# Fitting a nanobody to a Roadblock/LC7 domain-containing protein

The nanobody covers a largely helical surface of its target, a Roadblock/LC7 domain-containing protein. Exposed leucine and methionine side chains lie among glutamates there, and neighboring loops add polar edges. Every structure and binding effect described here is computed, a presumably reasonable guess rather than a measurement.

Target sequence: MADTSTSAERRTDSDRSLADVARESKPALTDSVGDTLVGIAAYENGEYSVPYRDSSASAQYTTADITAILENIQLEGMGIRAYEGHHGQALRATVRVYEETVTVVVPVTETTGLVAVLQNDGAHDPYDVIQTLEDAAFER

Starting nanobody: QLQLVESGGGLVQAGGSMRLSCAASGSPPNYMSGWHRQAPGKQRELVAAIGDRGTYYDDSVKGRFTISRDNTKNTVYLQMNSLKVEDTAVYYCARVVLDPSGEIYWGQGTQVTVSS

The two are predicted to dock like this:
């Protein structure tokens, strides 16, 4: 049963786009964090998808604003190898905790990844969101 | 076949300014570009990046460095002001090709040395 691939790299299902993966992760994310889920997105080599956004919680943002935020996340992702090089291990996720929201990013490659945004109610563990996104993106 | 050539590096006094250029051969549509640096004995790190809608800067360079691009010249720039000795590194430009591969193309690097 052993996988003889590089043990440091997580494997993905190449037959699905990350946009599809993000869309399909919504039921599990909703089960994990309920009404606090603000949005789910994917970035893929300069293409962006937002299969879910809560219109009420994101009302102050236009579609263009959200796309620009996703571009910024992808731009930051160009540096993923530096993080992994410093630690000698794969970077699983980054979490940014703002006053009102929490953004969880699971990078898949240097230029692709999944994003979930939650309301910051202090009650939900971002690690559950990380696990859910990883389960959606990577083979076990 | 995309090739990236950096220029503009050299020796500069702390507090000074320098502008790096990265010219590309070829004209791929819709791309992201970045500047990375690698100091002696350290890992390469992202310094700044630019896409269609915005820019990113590492916290260590915000307010001092500005990335820009001129699509008519197929060139990306890094304006570096208020340089510090800690900015000493080889600077590499990078470009992401907009296709499913997500390949990152790298230049050969240009040395920037900031003396006190």
């Amino acid at each position: 049963m052993a996988d003889t691939s590089t043990s440091a790299e997580r494997r993905t299902d190449s037959d699905r786009s990350l946009a599809d993966v993000a869309r399909e992760s919504k039921p599990a994310l909703t089960d994990s964090v309920g009404d606090t889920l603000v949005g789910i997105a994917a970035y893929e080599n300069g293409e962006y998808s937002v299969p879910y956004r809560d219109s009420s919680a994101s009302a102050q943002y236009t579609t263009a604003d959200i796309t620009a935020i996703l571009e910024n996340i992808q731009l930051e992702g160009m540096g993923i190898r530096a993080y992994e090089g410093h630690h000698g291990q794969a970077l699983r996720a980054t979490v940014r905790v703002y006053e009102e929201t929490v953004t969880v990013v699971v990078p898949v490659t240097e230029t692709t990844g999944l994003v979930a945004v939650l309301q910051n109610d202090g009650a939900h563990d971002p690690y559950d969101v990380i696990q859910t996104l990883e389960d959606a993106a990577f083979e076990r | 076949q995309l090739q990236l050539v950096e220029s503009g590096g050299g020796l500069v006094q702390a507090g000074g300014s320098m502008r790096l250029s990265c010219a590309a051969s070829g004209s791929p549509p819709n791309y992201m570009s970045g500047w990375h640096r690698q100091a002696p004995g350290k890992q390469r790190e992202l310094v700044a990046a630019i896409g269609d809608r915005g820019t990113y800067y590492d916290d260590s360079v915000k307010g001092r460095f500005t990335i820009s691009r001129d699509n008519t010249k197929n060139t990306v720039y890094l304006q570096m002001n208020s340089l510090k000795v800690e900015d000493t590194a080889v600077y590499y430009c990078a470009r992401v090709v907009l296709d499913p591969s997500g390949e990152i193309y790298w230049g050969q690097g240009t040395q920037v040395t900031v003396s006190s």

Numbering runs sequentially along each chain, not by an antibody scheme. The binder's three recognition loops share the site. In CDR1, Met32 rests against target Glu71, Gln74 and Leu75. CDR2 holds target Glu71 through backbone hydrogen bonds and a salt bridge, while CDR3 reaches the target loops at Asn45, Glu110 and Thr111. From the binder's framework, Leu46 meets target Met78 and Gly79, and Gln43 meets target Gly85 and His86.

Each design is made from the best one so far, called the parent, and compared with it.

## CDR2 and CDR3, from the helical face to the loops

The first design changes binder Ala49 to Trp and Ile104 to Leu; predicted affinity falls far below the parent's. In the parent, Ala49 of CDR2 sits against target Leu75, and Ile104 of CDR3 against target Glu110. The variant has no reliable modelled placement. Tryptophan may be too large for a space that suits a methyl group, although paired replacements leave the cause uncertain.

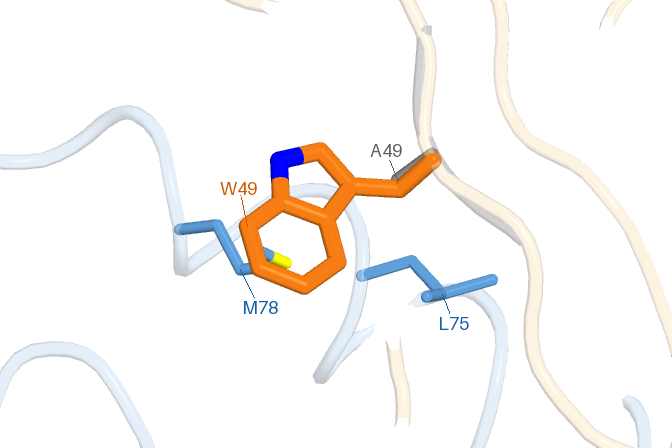
Binder Ala49 to Trp, overlaid on the parent's pose, with the old side chain gray, the new one orange, and target Leu75 and Met78 blue. Dashes in these pictures mark polar contacts in a single prediction; the description keeps to bonds found in a majority of the models.

By prediction, a design with Ala49 to Tyr and Ile50 to Leu may well bind much less tightly than the parent. Both CDR2 residues originally lie by target Leu75, though Ile50 only grazes it, and the new contacts cannot be assigned. Both designs with an aromatic ring at position 49 fare badly, which suggests limited room there.

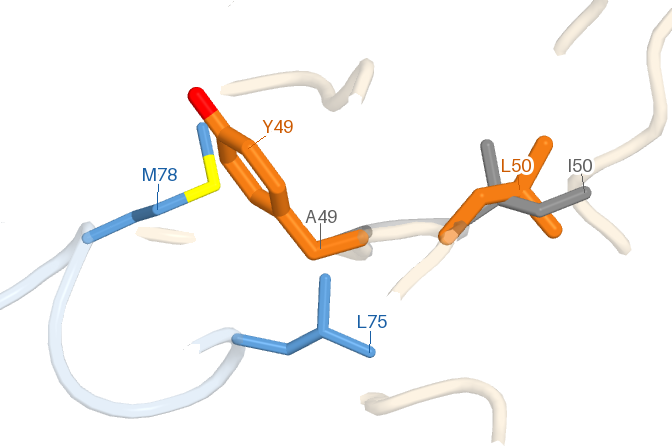
Binder Ala49 to Tyr and Ile50 to Leu, overlaid on the parent's pose beside target Leu75 and Met78.

Pairing Ile50 to Leu with Asp99 to Ser is expected to make the nanobody a looser binder than the parent. Asp99, in CDR3, has only marginal contact with target Asn45, and the variant's position is again uncertain, so contacts explain little. The milder loss hints that Leu50 alone does not account for the previous result.

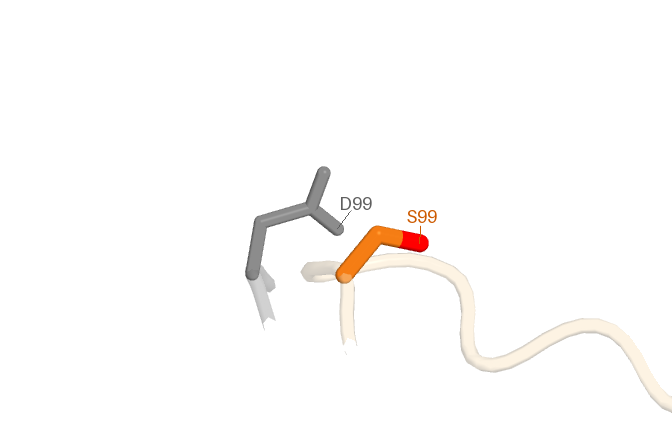
Binder Asp99 to Ser, with no target residue near enough to draw.

The design carrying Thr55 to Phe and Leu98 to His is predicted to bind on par with the parent. In CDR3, Leu98 only brushes target Asn45 and Gly46, whereas histidine hydrogen-bonds to the Asn45 backbone and to target Glu47, against which it also rests. In CDR2, Phe55 stays as peripheral to target Asn72 and Leu75 as threonine. Binder Arg53 loses its packing against target Glu71, perhaps offsetting the new bonds, and neither replacement is kept.

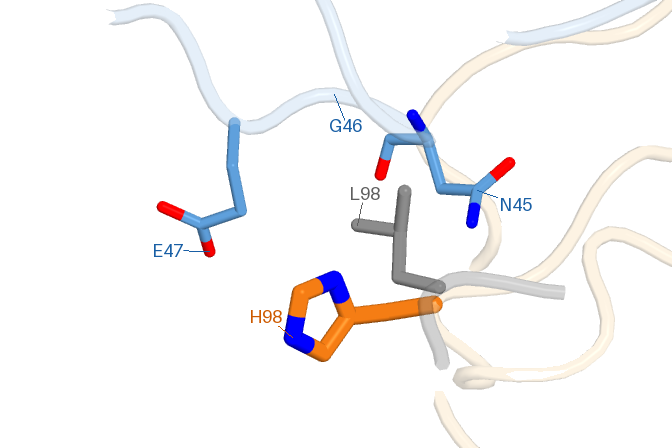
Binder Leu98 to His beside target Asn45, Gly46 and Glu47.

With Arg53 to Val and Ile104 to Phe, the predicted strength of the interaction is essentially undisturbed. Valine gives up the salt bridge to target Glu71 and the contact with target Thr67, but retains the backbone hydrogen bond and packing against target Ala68 and Glu71. Phe104 keeps contact with target Glu110 and also reaches target Met78. A loss in CDR2 may balance a gain in CDR3, and the parent stays.

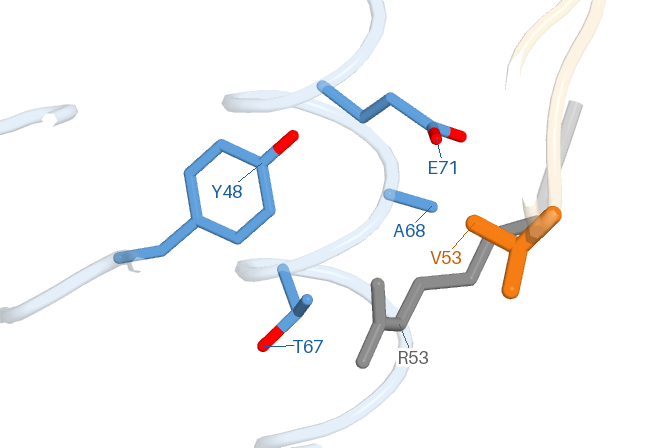
Binder Arg53 to Val among target Tyr48, Thr67, Ala68 and Glu71.

## Around target Leu75 and Met78

The next design changes Ile50 to Glu and Tyr56 to Asn; computed affinity drops sharply. The parent's Tyr56, in CDR2, lays its ring against target Leu75 and Glu76, while the variant finds no dependable binding position. Removing that broad surface and adding a charge near a leucine could each weaken a nonpolar contact.

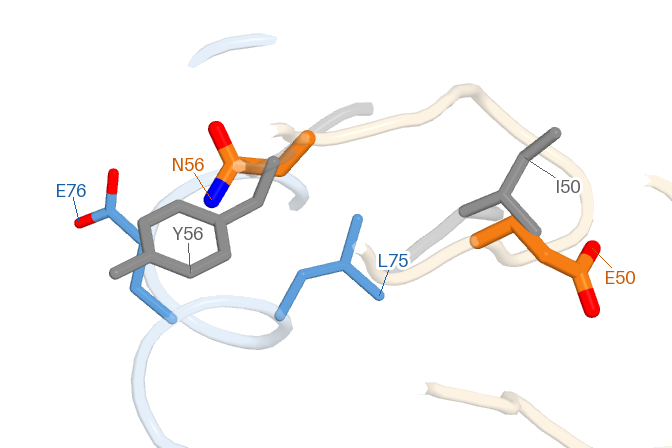
Binder Tyr56 to Asn and Ile50 to Glu near target Leu75 and Glu76.

Taken together, Ser33 to Met and Ile104 to Arg are predicted to leave the nanobody bound far less tightly. Ser33 of CDR1 originally skims target Met78, and Ile104 leans on target Glu110. Arginine might seem a natural partner for that glutamate, but no trustworthy complex emerges to support a salt bridge. Crowding from the longer side chain at position 33 is one possible cause.

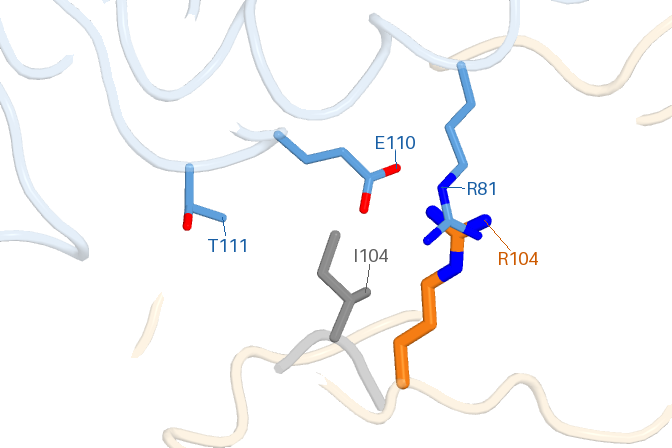
Binder Ile104 to Arg, overlaid on the parent's pose near target Arg81, Glu110 and Thr111.

Gly51 to Tyr, as modelled, likely makes a much looser binder. This CDR2 glycine lies just within reach of target Glu71 and Leu75, and with tyrosine the binder cannot be placed reliably. Here a single replacement is responsible. The ring probably crowds the helix or distorts the adjoining binder backbone that holds target Glu71.

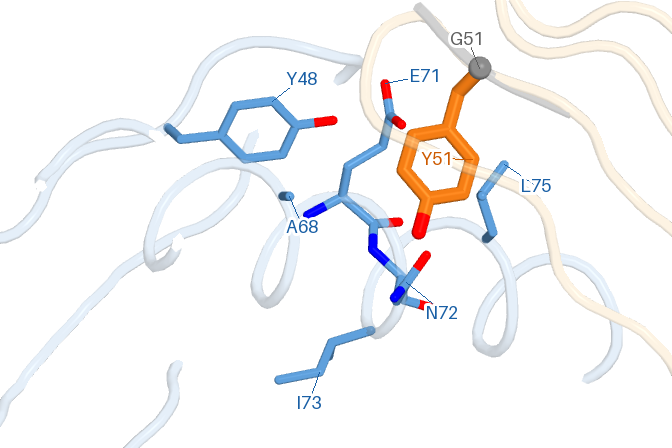
Binder Gly51 to Tyr, overlaid on the parent's pose, with target residues including Glu71, Asn72 and Leu75.

The design with Gly51 to Lys and Tyr56 to Asn is predicted to show far weaker binding than the parent. Its contacts are unresolved, but it puts a long, charged side chain where there was none and removes the ring covering target Leu75 and Glu76. Any attraction between lysine and target Glu71 appears insufficient to compensate.

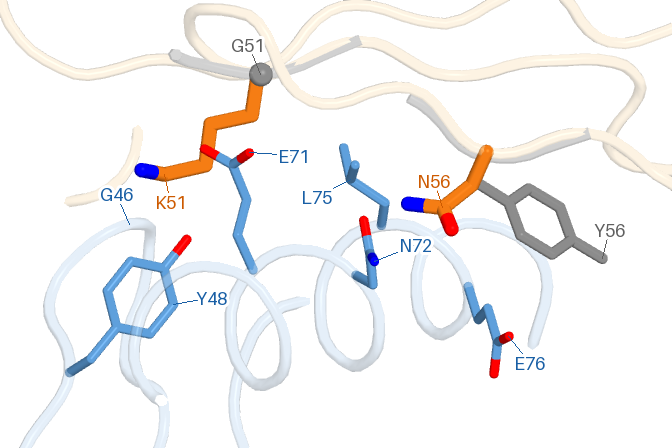
Binder Tyr56 to Asn and Gly51 to Lys, overlaid on the parent's pose, with target residues including Glu71, Leu75 and Glu76.

Due to Thr55 to Met and Ile104 to Tyr, the modelled interaction is reinforced. Tyrosine preserves the contact with target Glu110, adds packing against target Met78 and hydrogen-bonds to that residue's backbone. Met55, like threonine, scarcely meets target Asn72 and Leu75. Elsewhere, binder His36 gains a hydrogen bond to the target Met78 backbone, and binder Leu98 settles against target Thr111. The visible gains point toward tyrosine, but neither replacement is isolated. Both pass into the new parent.

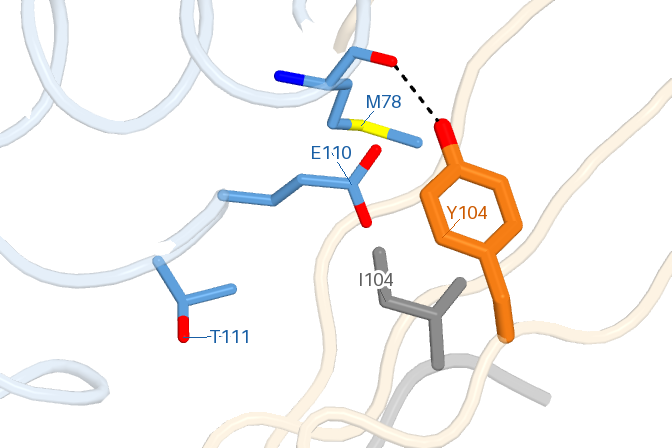
Binder Ile104 to Tyr beside target Met78, Glu110 and Thr111.

## The target helix at Asn72 and the loop at Glu110

The following design changes Gly54 to Thr and Val96 to Leu; predicted affinity rises above the parent's. Thr54 keeps glycine's backbone hydrogen bond to target Glu71, packs against target Ala68 and Glu71, and hydrogen-bonds to target Asn72. Its methyl and hydroxyl groups seem suited to this mixed surface. In CDR3, Leu96 retains valine's contacts with target Met78 and Thr111 and extends to target Glu110.

Neighbors adjust too. Binder Met55 gains a backbone hydrogen bond to target Asn72, binder Pro100 takes over from Leu98 in packing against target Asn45, and the bond from binder His36 disappears. The replacements share the credit, and this design becomes the parent.

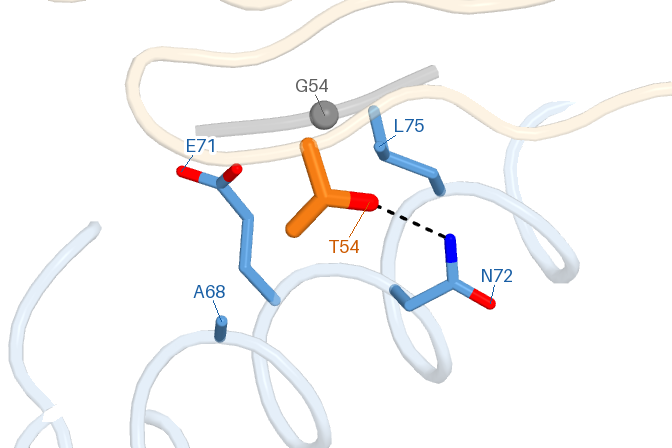
Binder Gly54 to Thr beside target Ala68, Glu71, Asn72 and Leu75.

A design with Leu98 to Trp and Gly102 to Pro is expected to bind much less tightly than this parent. Leu98 fits against target Gly46 and Thr111, while Gly102 lightly touches target Arg81, Glu110 and Thr111. No convincing arrangement is found after these CDR3 replacements. Tryptophan could overfill its site, or proline could forbid a backbone shape that glycine allows.

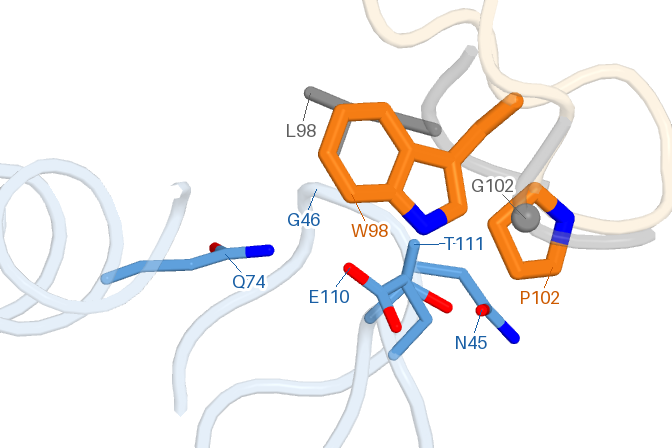
Binder Leu98 to Trp and Gly102 to Pro, overlaid on the parent's pose, with target residues including Asn45, Gly46, Glu110 and Thr111.

Tyr104 to Glu is predicted to make the nanobody a tighter binder than the parent. The contacts do not explain this. Glutamate loses tyrosine's packing against target Met78 and Glu110, gives up the hydrogen bond to the Met78 backbone, and brings a negative charge close to Glu110. Binder Leu96 also loses contact with that target residue. The tyrosine contacts are apparently dispensable, however persuasive they look, and Glu104 is carried forward.

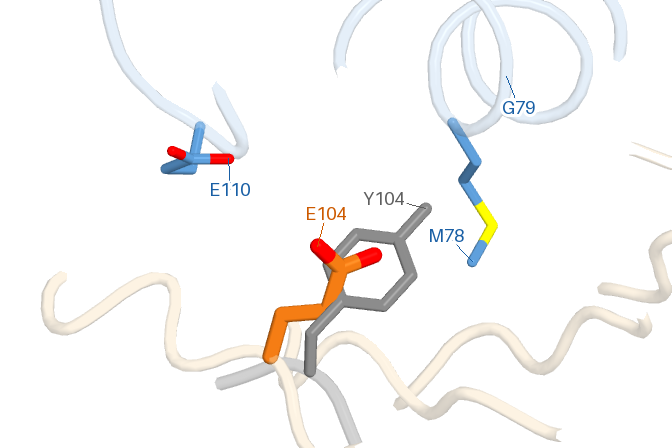
Binder Tyr104 to Glu near target Met78, Gly79 and Glu110.

## Where the three binder loops approach the target

The design with Ser33 to Trp and Gly34 to Met is expected to bind far more weakly than the parent. Both original CDR1 residues just skim target Met78. Met34 now packs against it, but Trp33 finds no stable partner, and the binder shifts. Binder Met32 gains contact with target Glu71, while binder Arg53 and Pro100 lose their packing against target Tyr48 and Asn45, respectively. The backbone hydrogen bond from binder Asp99 to target Thr111 also goes. Added bulk seems to buy local contact at the expense of the other loops.

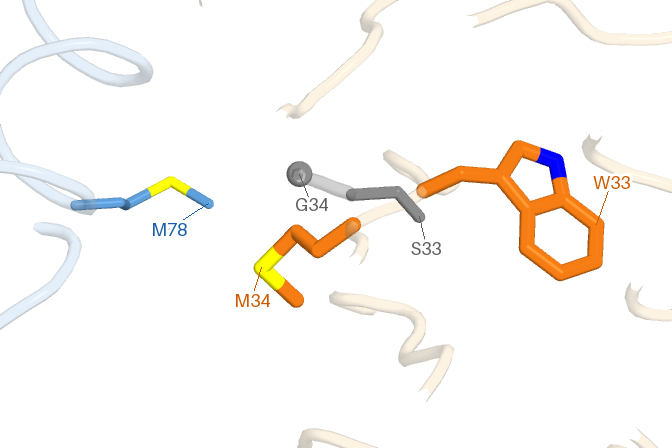
Binder Gly34 to Met and Ser33 to Trp, shown with target Met78.

With Thr54 to His and Met55 to Leu, the predicted interaction is severely undermined. In the current parent, Thr54 has a side-chain hydrogen bond to target Glu71 as well as the backbone one. Histidine keeps only the latter, though it rests against target Ala68 and Asn72. Leu55 loses the backbone bond to target Asn72. Binder Arg53 also loses its salt bridge and its contact with target Tyr48, and binder Tyr56 leaves target Leu75. Together, the replacements appear to unseat CDR2.

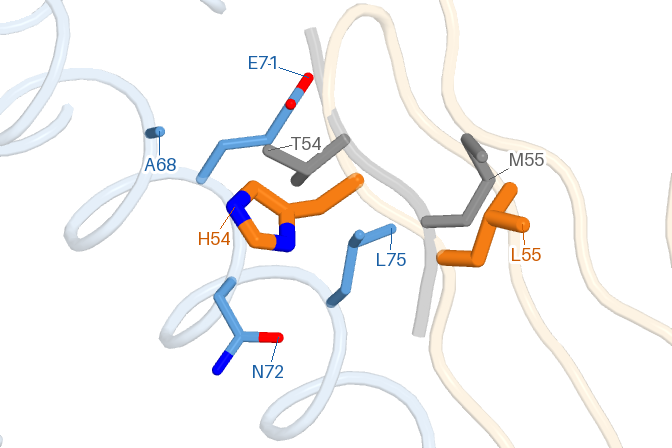
Binder Thr54 to His and Met55 to Leu beside target Ala68, Glu71, Asn72 and Leu75.

Another design changes only Gly102 to Leu; expected affinity decreases greatly. The glycine makes glancing contact with target Glu110 and Thr111, and the leucine variant has no well-defined position on the target. Along with the earlier proline design, this suggests that CDR3 needs glycine's small size or backbone freedom here.

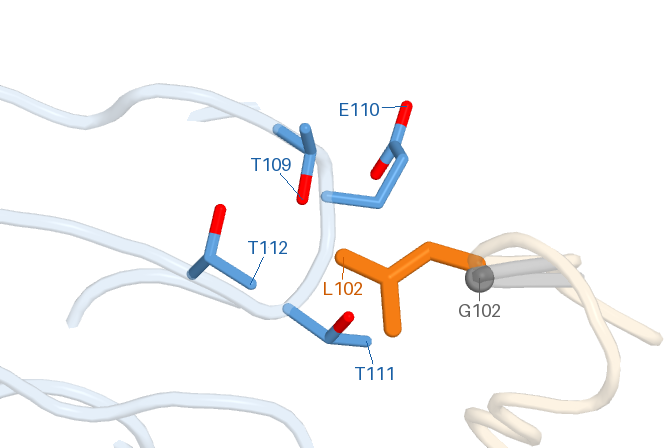
Binder Gly102 to Leu, overlaid on the parent's pose near target Thr109, Glu110, Thr111 and Thr112.

Combining Gly34 to Tyr with Thr54 to Lys is predicted to give much looser binding than the parent's. The new contacts cannot be read with confidence. Tyrosine adds bulk where glycine hardly reaches target Met78, and lysine removes the compact hydroxyl-bearing side chain that bonds to target Glu71. Either could be costly, and the parent stands.

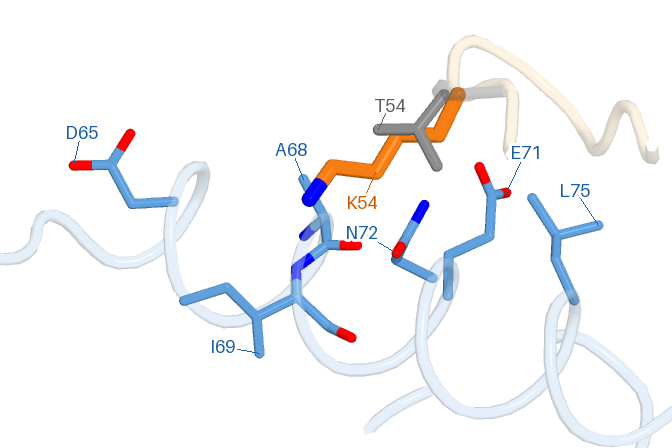
Binder Thr54 to Lys, overlaid on the parent's pose, with target residues including Ala68, Glu71 and Asn72.

## The whole interface

The best design of the series carries Gly54 to Thr, Thr55 to Met, Val96 to Leu and Ile104 to Glu, the last by way of tyrosine. Its interface is modelled with confidence, and its predicted binding is far better than that of the starting nanobody.

Final sequence: QLQLVESGGGLVQAGGSMRLSCAASGSPPNYMSGWHRQAPGKQRELVAAIGDRTMYYDDSVKGRFTISRDNTKNTVYLQMNSLKVEDTAVYYCARLVLDPSGEEYWGQGTQVTVSS

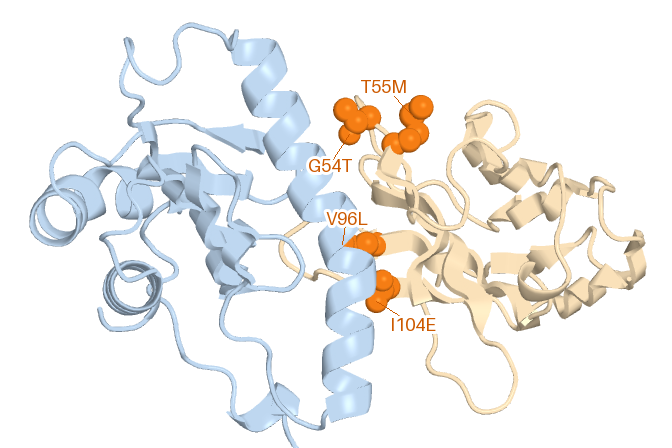
The final complex, with the target pale blue, the binder pale orange, and side chains that differ from the start as orange spheres.

The predictions favor a binder whose CDR2 lies close along the target helix. The backbone of binder residues 52 to 54 bonds to target Glu71, supported by a small hydrogen-bonding side chain at Thr54, while Met55 makes a backbone bond to target Asn72. Binder Arg53 adds a salt bridge, though valine is tolerated there alongside Phe104. Target Leu75 is best covered by nonpolar and aromatic groups, here binder Met32, Ala49 and Tyr56, with framework Leu46 against target Met78.

In CDR3, the favored design places Leu96 and Leu98 against target Thr111 and Pro100 against target Asn45. Glutamate is preferred to tyrosine at binder position 104, for reasons the contacts leave open.

The clearest changes to avoid are large side chains at binder Gly51 and Gly102. Paired replacements also argue, less directly, against bulk at binder positions 33, 34, 49 and 54, and against losing the Tyr56 ring. On this target, the predictions favor keeping several small residues small, even where they hardly touch the surface.